A minibinder against conjugal transfer protein TraO

The binder covered a patch of TraO, a conjugal transfer protein from Gammaproteobacteria, where strands and adjoining loops presented a largely hydrophobic surface bordered by polar and basic side chains. The binder was a helical protein of 66 residues.

Target sequence: MTDFPGQNASRPRLVAEVGFFVGGDFATSSSRRKHKGAPQMKQRLLVMNGQRIVQTDQGGAWANQKVDKAGALKPGIYNLYMAKEADKSQRHDGVIVHADNNKIYQQIGKNFVMHSKSDFDIVPDIGSAKSISYDAQGKALVAQAVKLSRGRSR

Starting binder: PTLQDYLTMIRTARNIRELNRILGRFIAFEPANYGDFSDADVDLVFVIMEAYDKRMRYLKRLEAAQ

The predicted pose of the binder on its target:
């Protein structure tokens, strides 16, 4: 596994500078690939130093977008961009780690699922452990997650 | 460097600048490879981040004592 096919361009991170458009994407004066510029950037959380840092990646560099208190979240790197849409036919038990304008992200073990915010009457608190399922109408049903003690001996 | 190498480097970093340089390399490395990590590797990532928090607190105390 390699760093990335570095184009020798440690400085081109200065892409916003003079040489930025030097890639001469094309004859157009300032190329506009107009169509594709989708703004869906990858999202992750960096939890460290008591902070929850929301980061987005736009072409290979993570940028801080928002910083909140970590609360109950453990230190770590939470790669939300790997989240899968929640299967509405199943129950999902886990910790709510993030909510953006459209999605609510829940950590289930080592994986993440995302729920559509529009299916919820109330967005669950970040850091809370929830059991999320869906009714026949696709509306989210939120309850406290069942916590199993690890083999308590008597 | 491996995940275990990162953990060792974080635990022995001598000053805040060195610690932050090591972390910067680690967080760039980890996201690129997350999909290939085993469950144990993912656990180690969380251990590494806890170690970073602990080392940072220690180094800040050292600087404050000057």
């Amino acid at each position: 596994m390699t760093d990335f096919p570095g184009q020798n361009a440690s400085r081109p991170r200065l892409v916003a500078e003079v040489g930025f458009f030097v890639g001469g994407d094309f004859a157009t004066s300032s190329s506009r690939r107009k169509h594709k510029g989708a703004p869906q950037m990858k999202q992750r959380l960096l939890v460290m130093n008591g902070q929850r840092i929301v980061q987005t990646d736009q072409g290979g560099a993570w940028a801080n977008q928002k910083v909140d208190k970590a609360g109950a979240l453990k230190p770590g790197i939470y790669n939300l961009y790997m989240a899968k849409e929640a299967d509405k036919s199943q129950r999902h038990d886990g910790v709510i780690v993030h909510a953006d304008n459209n999605k609510i992200y829940q950590q289930i073990g080592k994986n993440f699922v995302m729920h559509s915010k529009s299916d919820f009457d109330i967005v669950p608190d970040i850091g809370s452990a929830k059991s999320i399922s869906y009714d026949a109408q696709g509306k989210a049903l939120v309850a406290q997650a069942v916590k199993l003690s690890r083999g308590r001996s008597r | 460097p491996t995940l275990q190498d990162y953990l060792t480097m974080i635990r022995t970093a001598r000053n805040i600048r060195e610690l932050n340089r090591i972390l910067g390399r680690f967080i760039a490395f980890e996201p690129a490879n997350y999909g290939d990590f085993s469950d144990a590797d993912v656990d180690l990532v969380f251990v590494i981040m806890e170690a970073y928090d602990k080392r940072m607190r220690y180094l800040k105390r050292l600087e404050a004592a000057q």

From the binder's second helix, L23, F26 and I27 rested on target M48, I77 and L46, respectively. From its third helix, F46, M49, Y52 and D53 together covered target M48, N49 and the stretch from P75 to Y78, while binder D39, V42 and D43 gathered around target K110.

The structures and binding outcomes here were all predictions, with no measurements behind them. Each mutant was made from the best design so far, the incumbent, and compared with it.

The predicted outcome for Y34I with D53H, relative to the starting design, was a large loss. Binder Y34 had only grazed target Y81, whereas D53 had hydrogen-bonded to the backbone of target N49 and leaned on P75. The mutant could not be placed reliably on the target. An imidazole ring may have fitted poorly against that backbone, but the two replacements could not be judged separately.

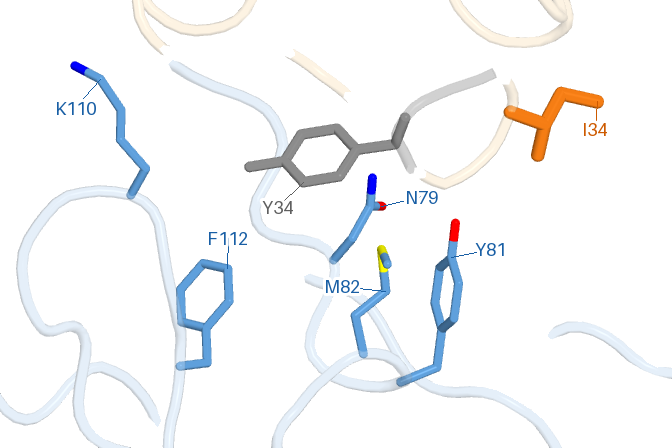
Y34I near target N79, Y81 and M82, with the old side chain gray, the new one orange and target residues blue. In every panel, a dashed line is a polar contact in that particular model; the text goes by what most predictions agree on, which may be fewer bonds.

With F29Y and F46H, the predicted affinity fell. Binder F29 had made no lasting contact, while F46 had lain against target G76 and Y78. No dependable bound structure emerged. Glycine leaves the backbone exposed for a flat ring to cover, so the smaller, more polar histidine at 46 was a plausible cause, though not an isolated one.

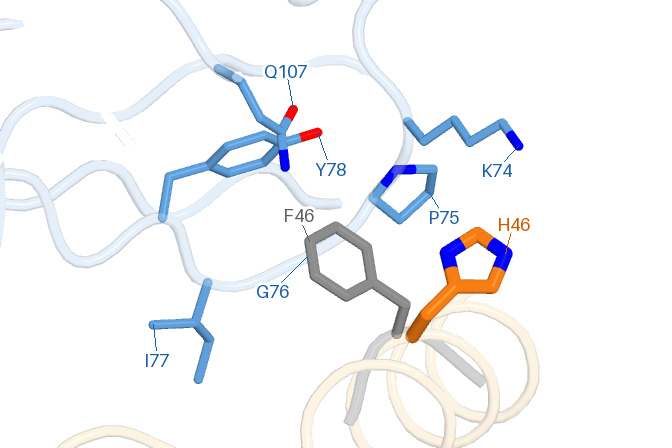
F46H beside target G76, I77 and Y78.

Under E30D, the computed affinity moved sharply upward. Binder E30 had just brushed target I77 and N79. With the side chain one methylene shorter, the binder shifted, and D30 formed a salt bridge with target K42, lay against W62 and hydrogen-bonded to Y81. Since the charge was unchanged, the gain probably came from where the carboxylate was held and how the helix could settle around it. This mutant became the incumbent.

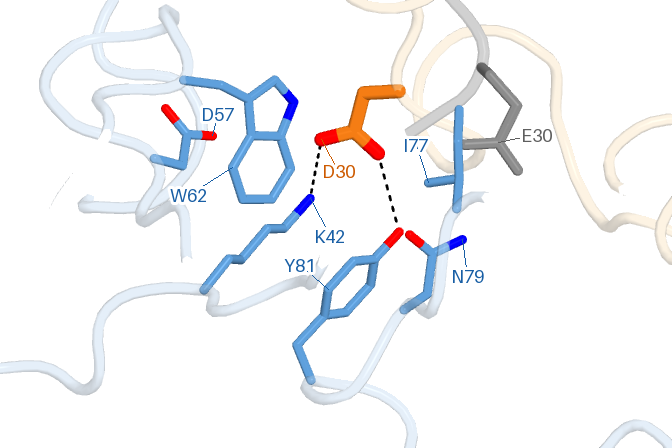
E30D among target K42, W62, N79 and Y81.

A mutant carrying A28I and F29N was expected to come out far behind the incumbent. Both positions lay at the fringe of the interface, with binder A28 skimming target W62 and binder F29 skimming target R44 and W62. The new binding mode was uncertain, and such light contacts did not explain so large a loss. Isoleucine and asparagine both favor helices less than the residues they replaced, which may have unsettled the second helix.

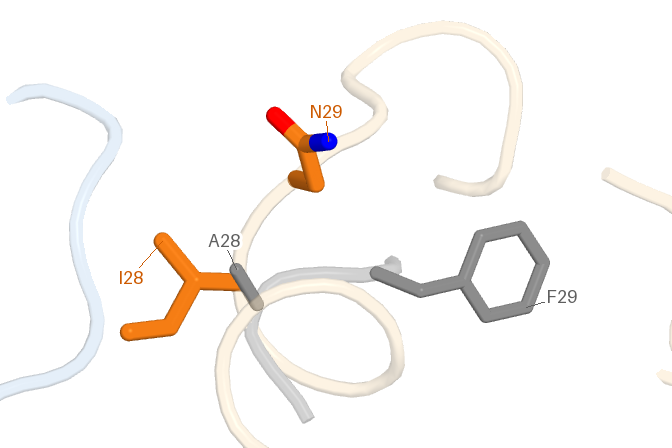
A28I and F29N on the binder, with no target residue near enough to be drawn.

For D43Q with Y52E, the modelled result against the incumbent was a heavy loss. Binder D43 had formed a salt bridge with target K110, and Y52 had covered target M48 and N49, hydrogen-bonding to the latter. The mutant had no trustworthy placement. Glutamine removed a charge opposite a lysine, and glutamate put a charge where a ring had met a methionine. Either could have been costly.

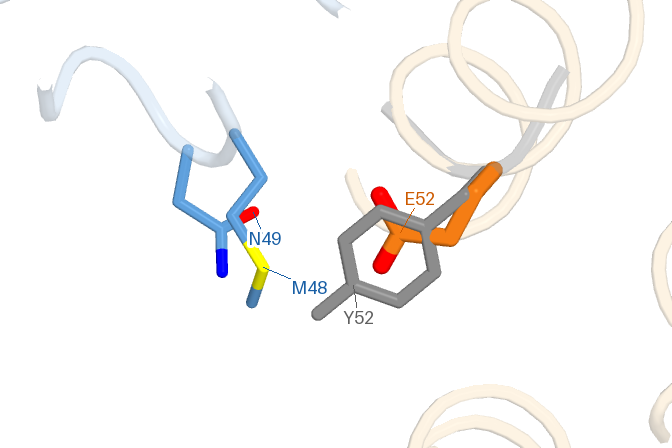
Y52E next to target M48 and N49.

With F26A and I27L, the expected affinity dropped steeply. Binder F26 had pressed on target I77, while I27 had touched target L46 and made a backbone hydrogen bond to R44. The mutant's contacts could not be established. Alanine lacked the ring that had covered the isoleucine, and leucine kept the hydrophobicity at 27 but moved the branch point. Poorer packing along the second helix was a reasonable inference for the pair.

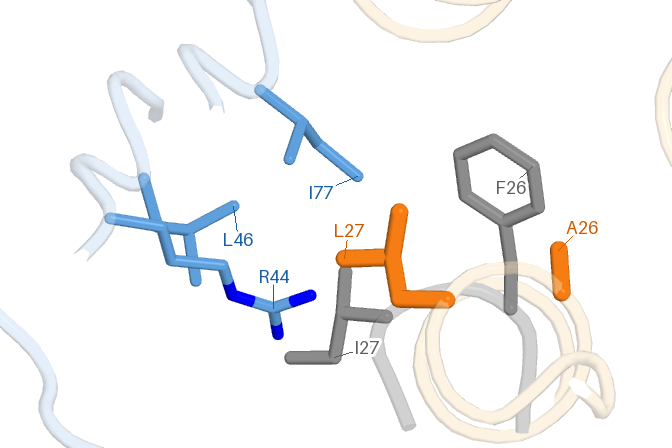
F26A and I27L with target R44, L46 and I77.

Under D30Y and F46N, the predicted affinity moved far downward. The replacements removed both the carboxylate that had engaged target K42 and Y81 and the phenyl ring that had covered target G76 and Y78, and no convincing complex resulted. A bulky ring now occupied a polar position and a small amide a hydrophobic one, so both sites may have been mismatched.

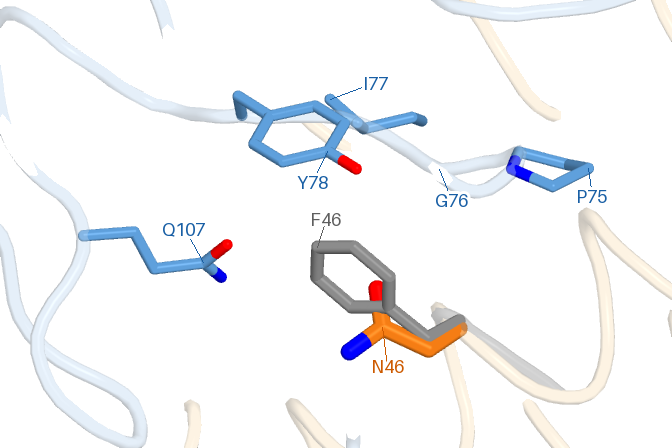
F46N alongside target P75, G76 and Y78.

The combination of G24Q and D30E was predicted to trail the incumbent by a wide margin. Binder position 24 had no stable partner as either glycine or glutamine. Restoring glutamate at 30 gave up the contacts with target K42, W62 and Y81 for one with I77. The binder shifted, and its D43 gained packing against target K110. Given the earlier result for E30D alone, the longer acid was the likely liability.

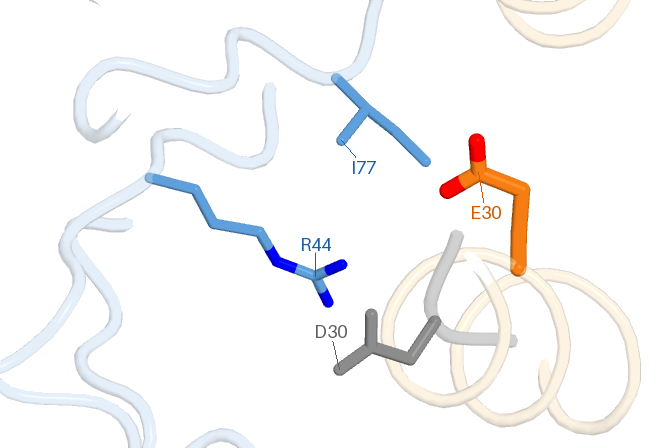
D30E near target R44 and I77.

The computed outcome for E50D with D53E, set against the incumbent, was a loss. Binder E50 had reached target P75, but the shorter D50 held no contact. Binder E53 kept the hydrogen bond to the target N49 backbone and the contact with P75, but no longer touched M48. The binder shifted, again bringing its D43 against target K110. Both charges were conserved, which suggested that side-chain length mattered in this part of the third helix.

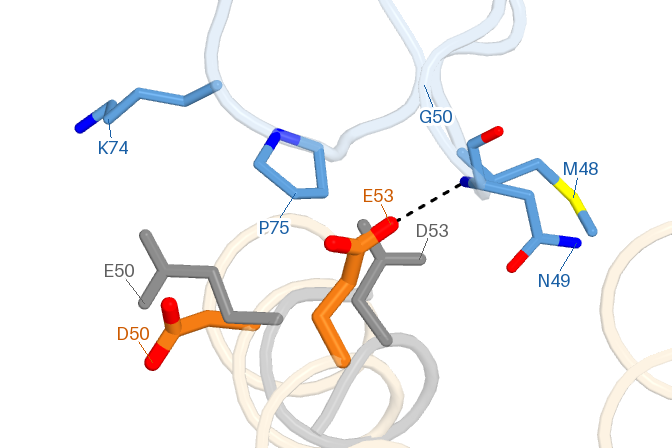
E50D and D53E with target M48, N49 and P75.

With D53N alone, the modelled affinity fell a long way. Binder D53 had sat against target M48 and P75 and hydrogen-bonded to the backbone of N49. Asparagine has nearly the same shape but is neutral and generally a weaker hydrogen-bond acceptor, which may have mattered in this background. With no reliable structure for the mutant, the contacts could not settle the cause.

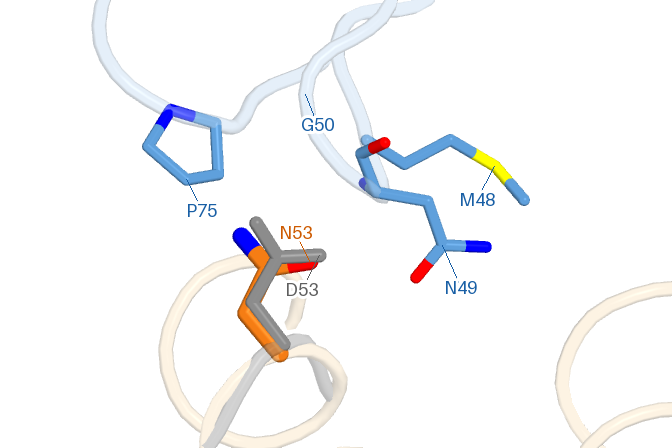
D53N beside target M48, N49, G50 and P75.

Under D43H and E50K, the expected affinity declined greatly. Binder D43 had paired with target K110, and E50 had rested on target P75, next to K74. Where the mutant would sit was unclear. Removing two acids and adding a lysine made the third helix more positive near two target lysines, so a poorer charge match was a plausible reading.

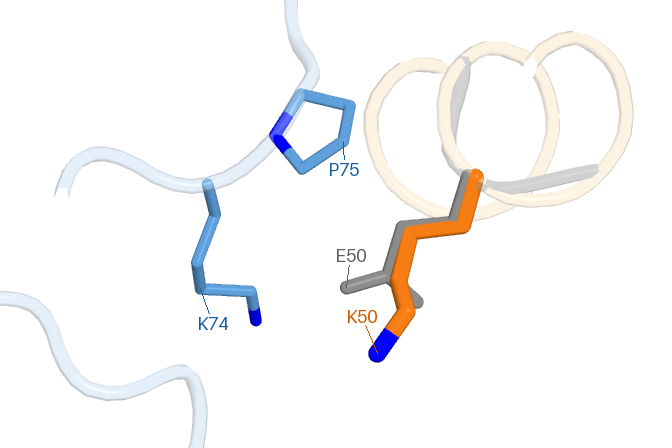
E50K near target K74 and P75.

F46W was predicted to finish far behind the incumbent. The tryptophan retained the phenylalanine's contacts with target G76 and Y78 and added one with K74. However, the binder shifted, and its D30 lost the hydrogen bond to target Y81, its D39 left target K110 and its E50 left target P75. The larger ring apparently gained local contact at the expense of the fit elsewhere.

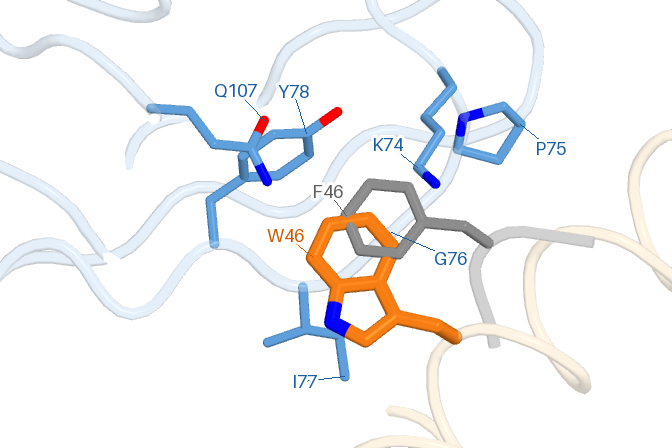
F46W against target K74, G76 and Y78.

For P31E together with D53N, the predicted outcome relative to the incumbent was a gain. Binder P31 had lacked a steady partner, whereas E31 formed a salt bridge with target K42 and both touched and hydrogen-bonded to W62, despite lying near the like charge of target D57. Binder N53 kept the aspartate's contacts with target M48, P75 and the N49 backbone. As the binder shifted, its D30 traded the hydrogen bond to target Y81 for one to N79 and came against I77. Binder Y34 also met target N79, while binder I27 lost its backbone bond to target R44.

Because D53N alone had fared so poorly on the same incumbent, P31E accounted for the difference between those two mutants, perhaps through its new contacts and perhaps by freeing the backbone from proline. P31E was not tried alone, so whether N53 helped or was merely tolerated remained open. Both replacements were carried forward with E30D in the new incumbent.

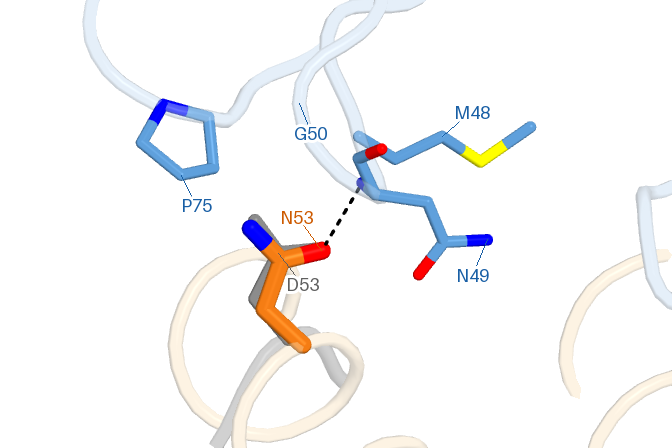
D53N with target M48, N49 and P75 around it.

With F26Q, the computed affinity fell sharply. Binder F26 had covered target I77, and the glutamine mutant gave no well-defined complex. This single replacement isolated the importance of position 26, as the earlier pairing of F26A with I27L could not. Both results fitted a need for a large nonpolar surface against the isoleucine.

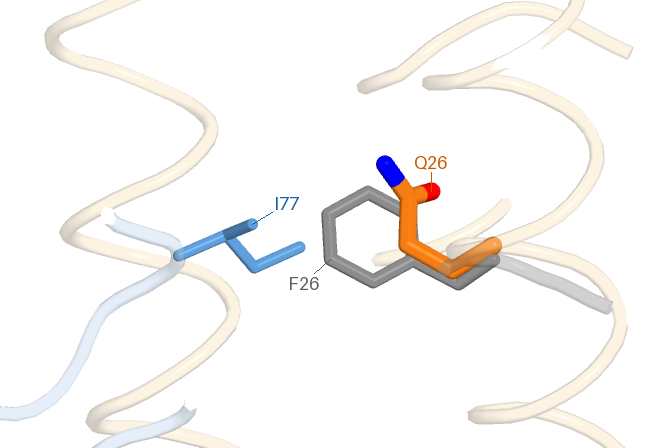
F26Q opposite target I77.

Under E31R and M49F, the modelled affinity moved steeply down. Binder E31 had engaged target K42 and W62, and M49 had nestled among target M48, P75, G76 and I77. The mutant's position was too uncertain to assign contacts. Arginine reversed the charge facing the lysine, and a rigid ring may have followed the central surface less well than flexible methionine, but neither effect was isolated.

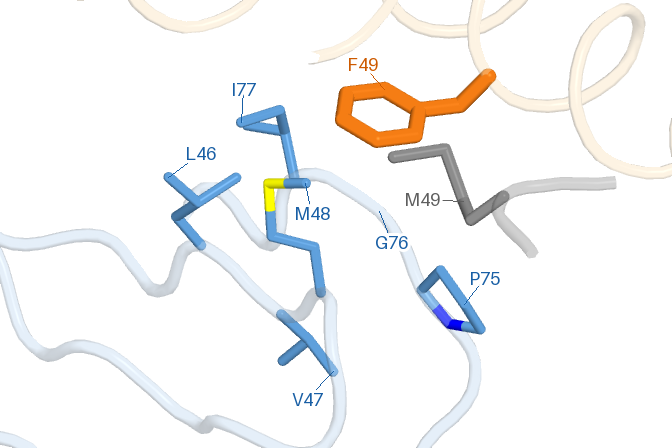
M49F among target M48, P75, G76 and I77.

D30L was expected to land far behind the incumbent. In this background, binder D30 had touched target I77 and hydrogen-bonded to N79. Leucine might have suited the isoleucine but could not supply the side-chain hydrogen bond, and no credible bound arrangement was found. Together with the glutamate and tyrosine mutants, this suggested that position 30 needed to be both short and polar.

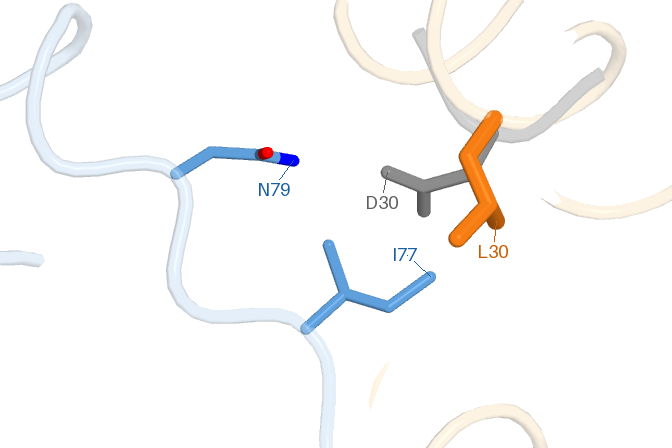
D30L near target I77 and N79.

The predicted result for D43P with N53M, compared with the incumbent, was a large loss. Binder D43 had by then formed a salt bridge with target R150, and N53 had contacted target M48, P75 and the N49 backbone. Neither new residue kept a steady contact. The binder shifted, separating its Y34 from target N79 and its D39 from target K110, and its Y52 lost a hydrogen bond to target N49. Proline may have distorted the third helix, and methionine lacked the amide that had bonded to the target backbone.

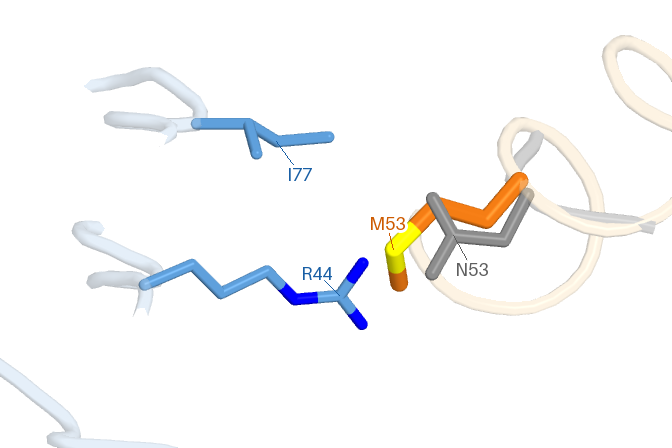
N53M, with target R44 and I77 shown.

The best design overall carried E30D, P31E and D53N. Its interface was modelled with confidence, and it was predicted to bind far better than the starting design.

Final binder: PTLQDYLTMIRTARNIRELNRILGRFIAFDEANYGDFSDADVDLVFVIMEAYNKRMRYLKRLEAAQ

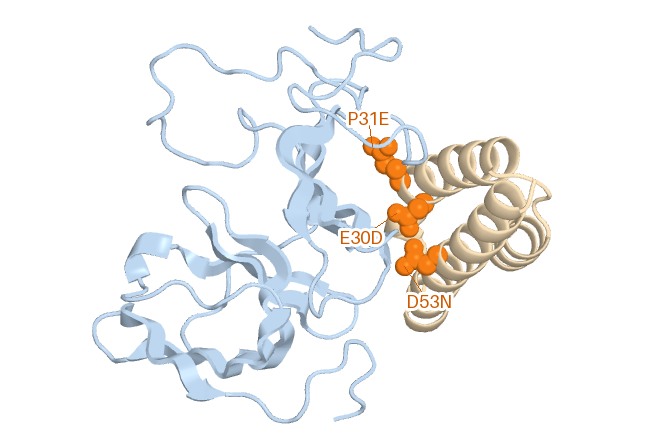
The whole final complex, with the target pale blue, the binder pale orange and the side chains changed by E30D, P31E and D53N as orange spheres.

The predictions favored a binder with a closely fitted hydrophobic center. Binder F26 on target I77 and binder F46 on target P75, G76 and Y78 had the most direct support, since a polar residue at 26 and a larger ring at 46 were each enough to cause a large predicted loss. Binder I27, M49 and Y52 extended the cover over target L46, M48 and their neighbors, though they were changed only in pairs, and binder L23 on target M48 was never varied.

Around that center, the predictions favored acids and well-placed hydrogen bonds: a short aspartate at binder position 30 by target N79, a glutamate at 31 for target K42 and W62 and, less certainly, an aspartate at 43 near target K110 and R150 and a glutamate at 50 long enough to reach target P75. Binder position 53 suited a compact polar side chain against the target N49 backbone, with asparagine succeeding only alongside E31. The changes to avoid were trimming or polarizing the aromatic contacts, adding bulk at 46, making position 30 longer or nonpolar and, on the evidence of paired replacements, putting proline in the third helix or positive charge opposite the target's lysines.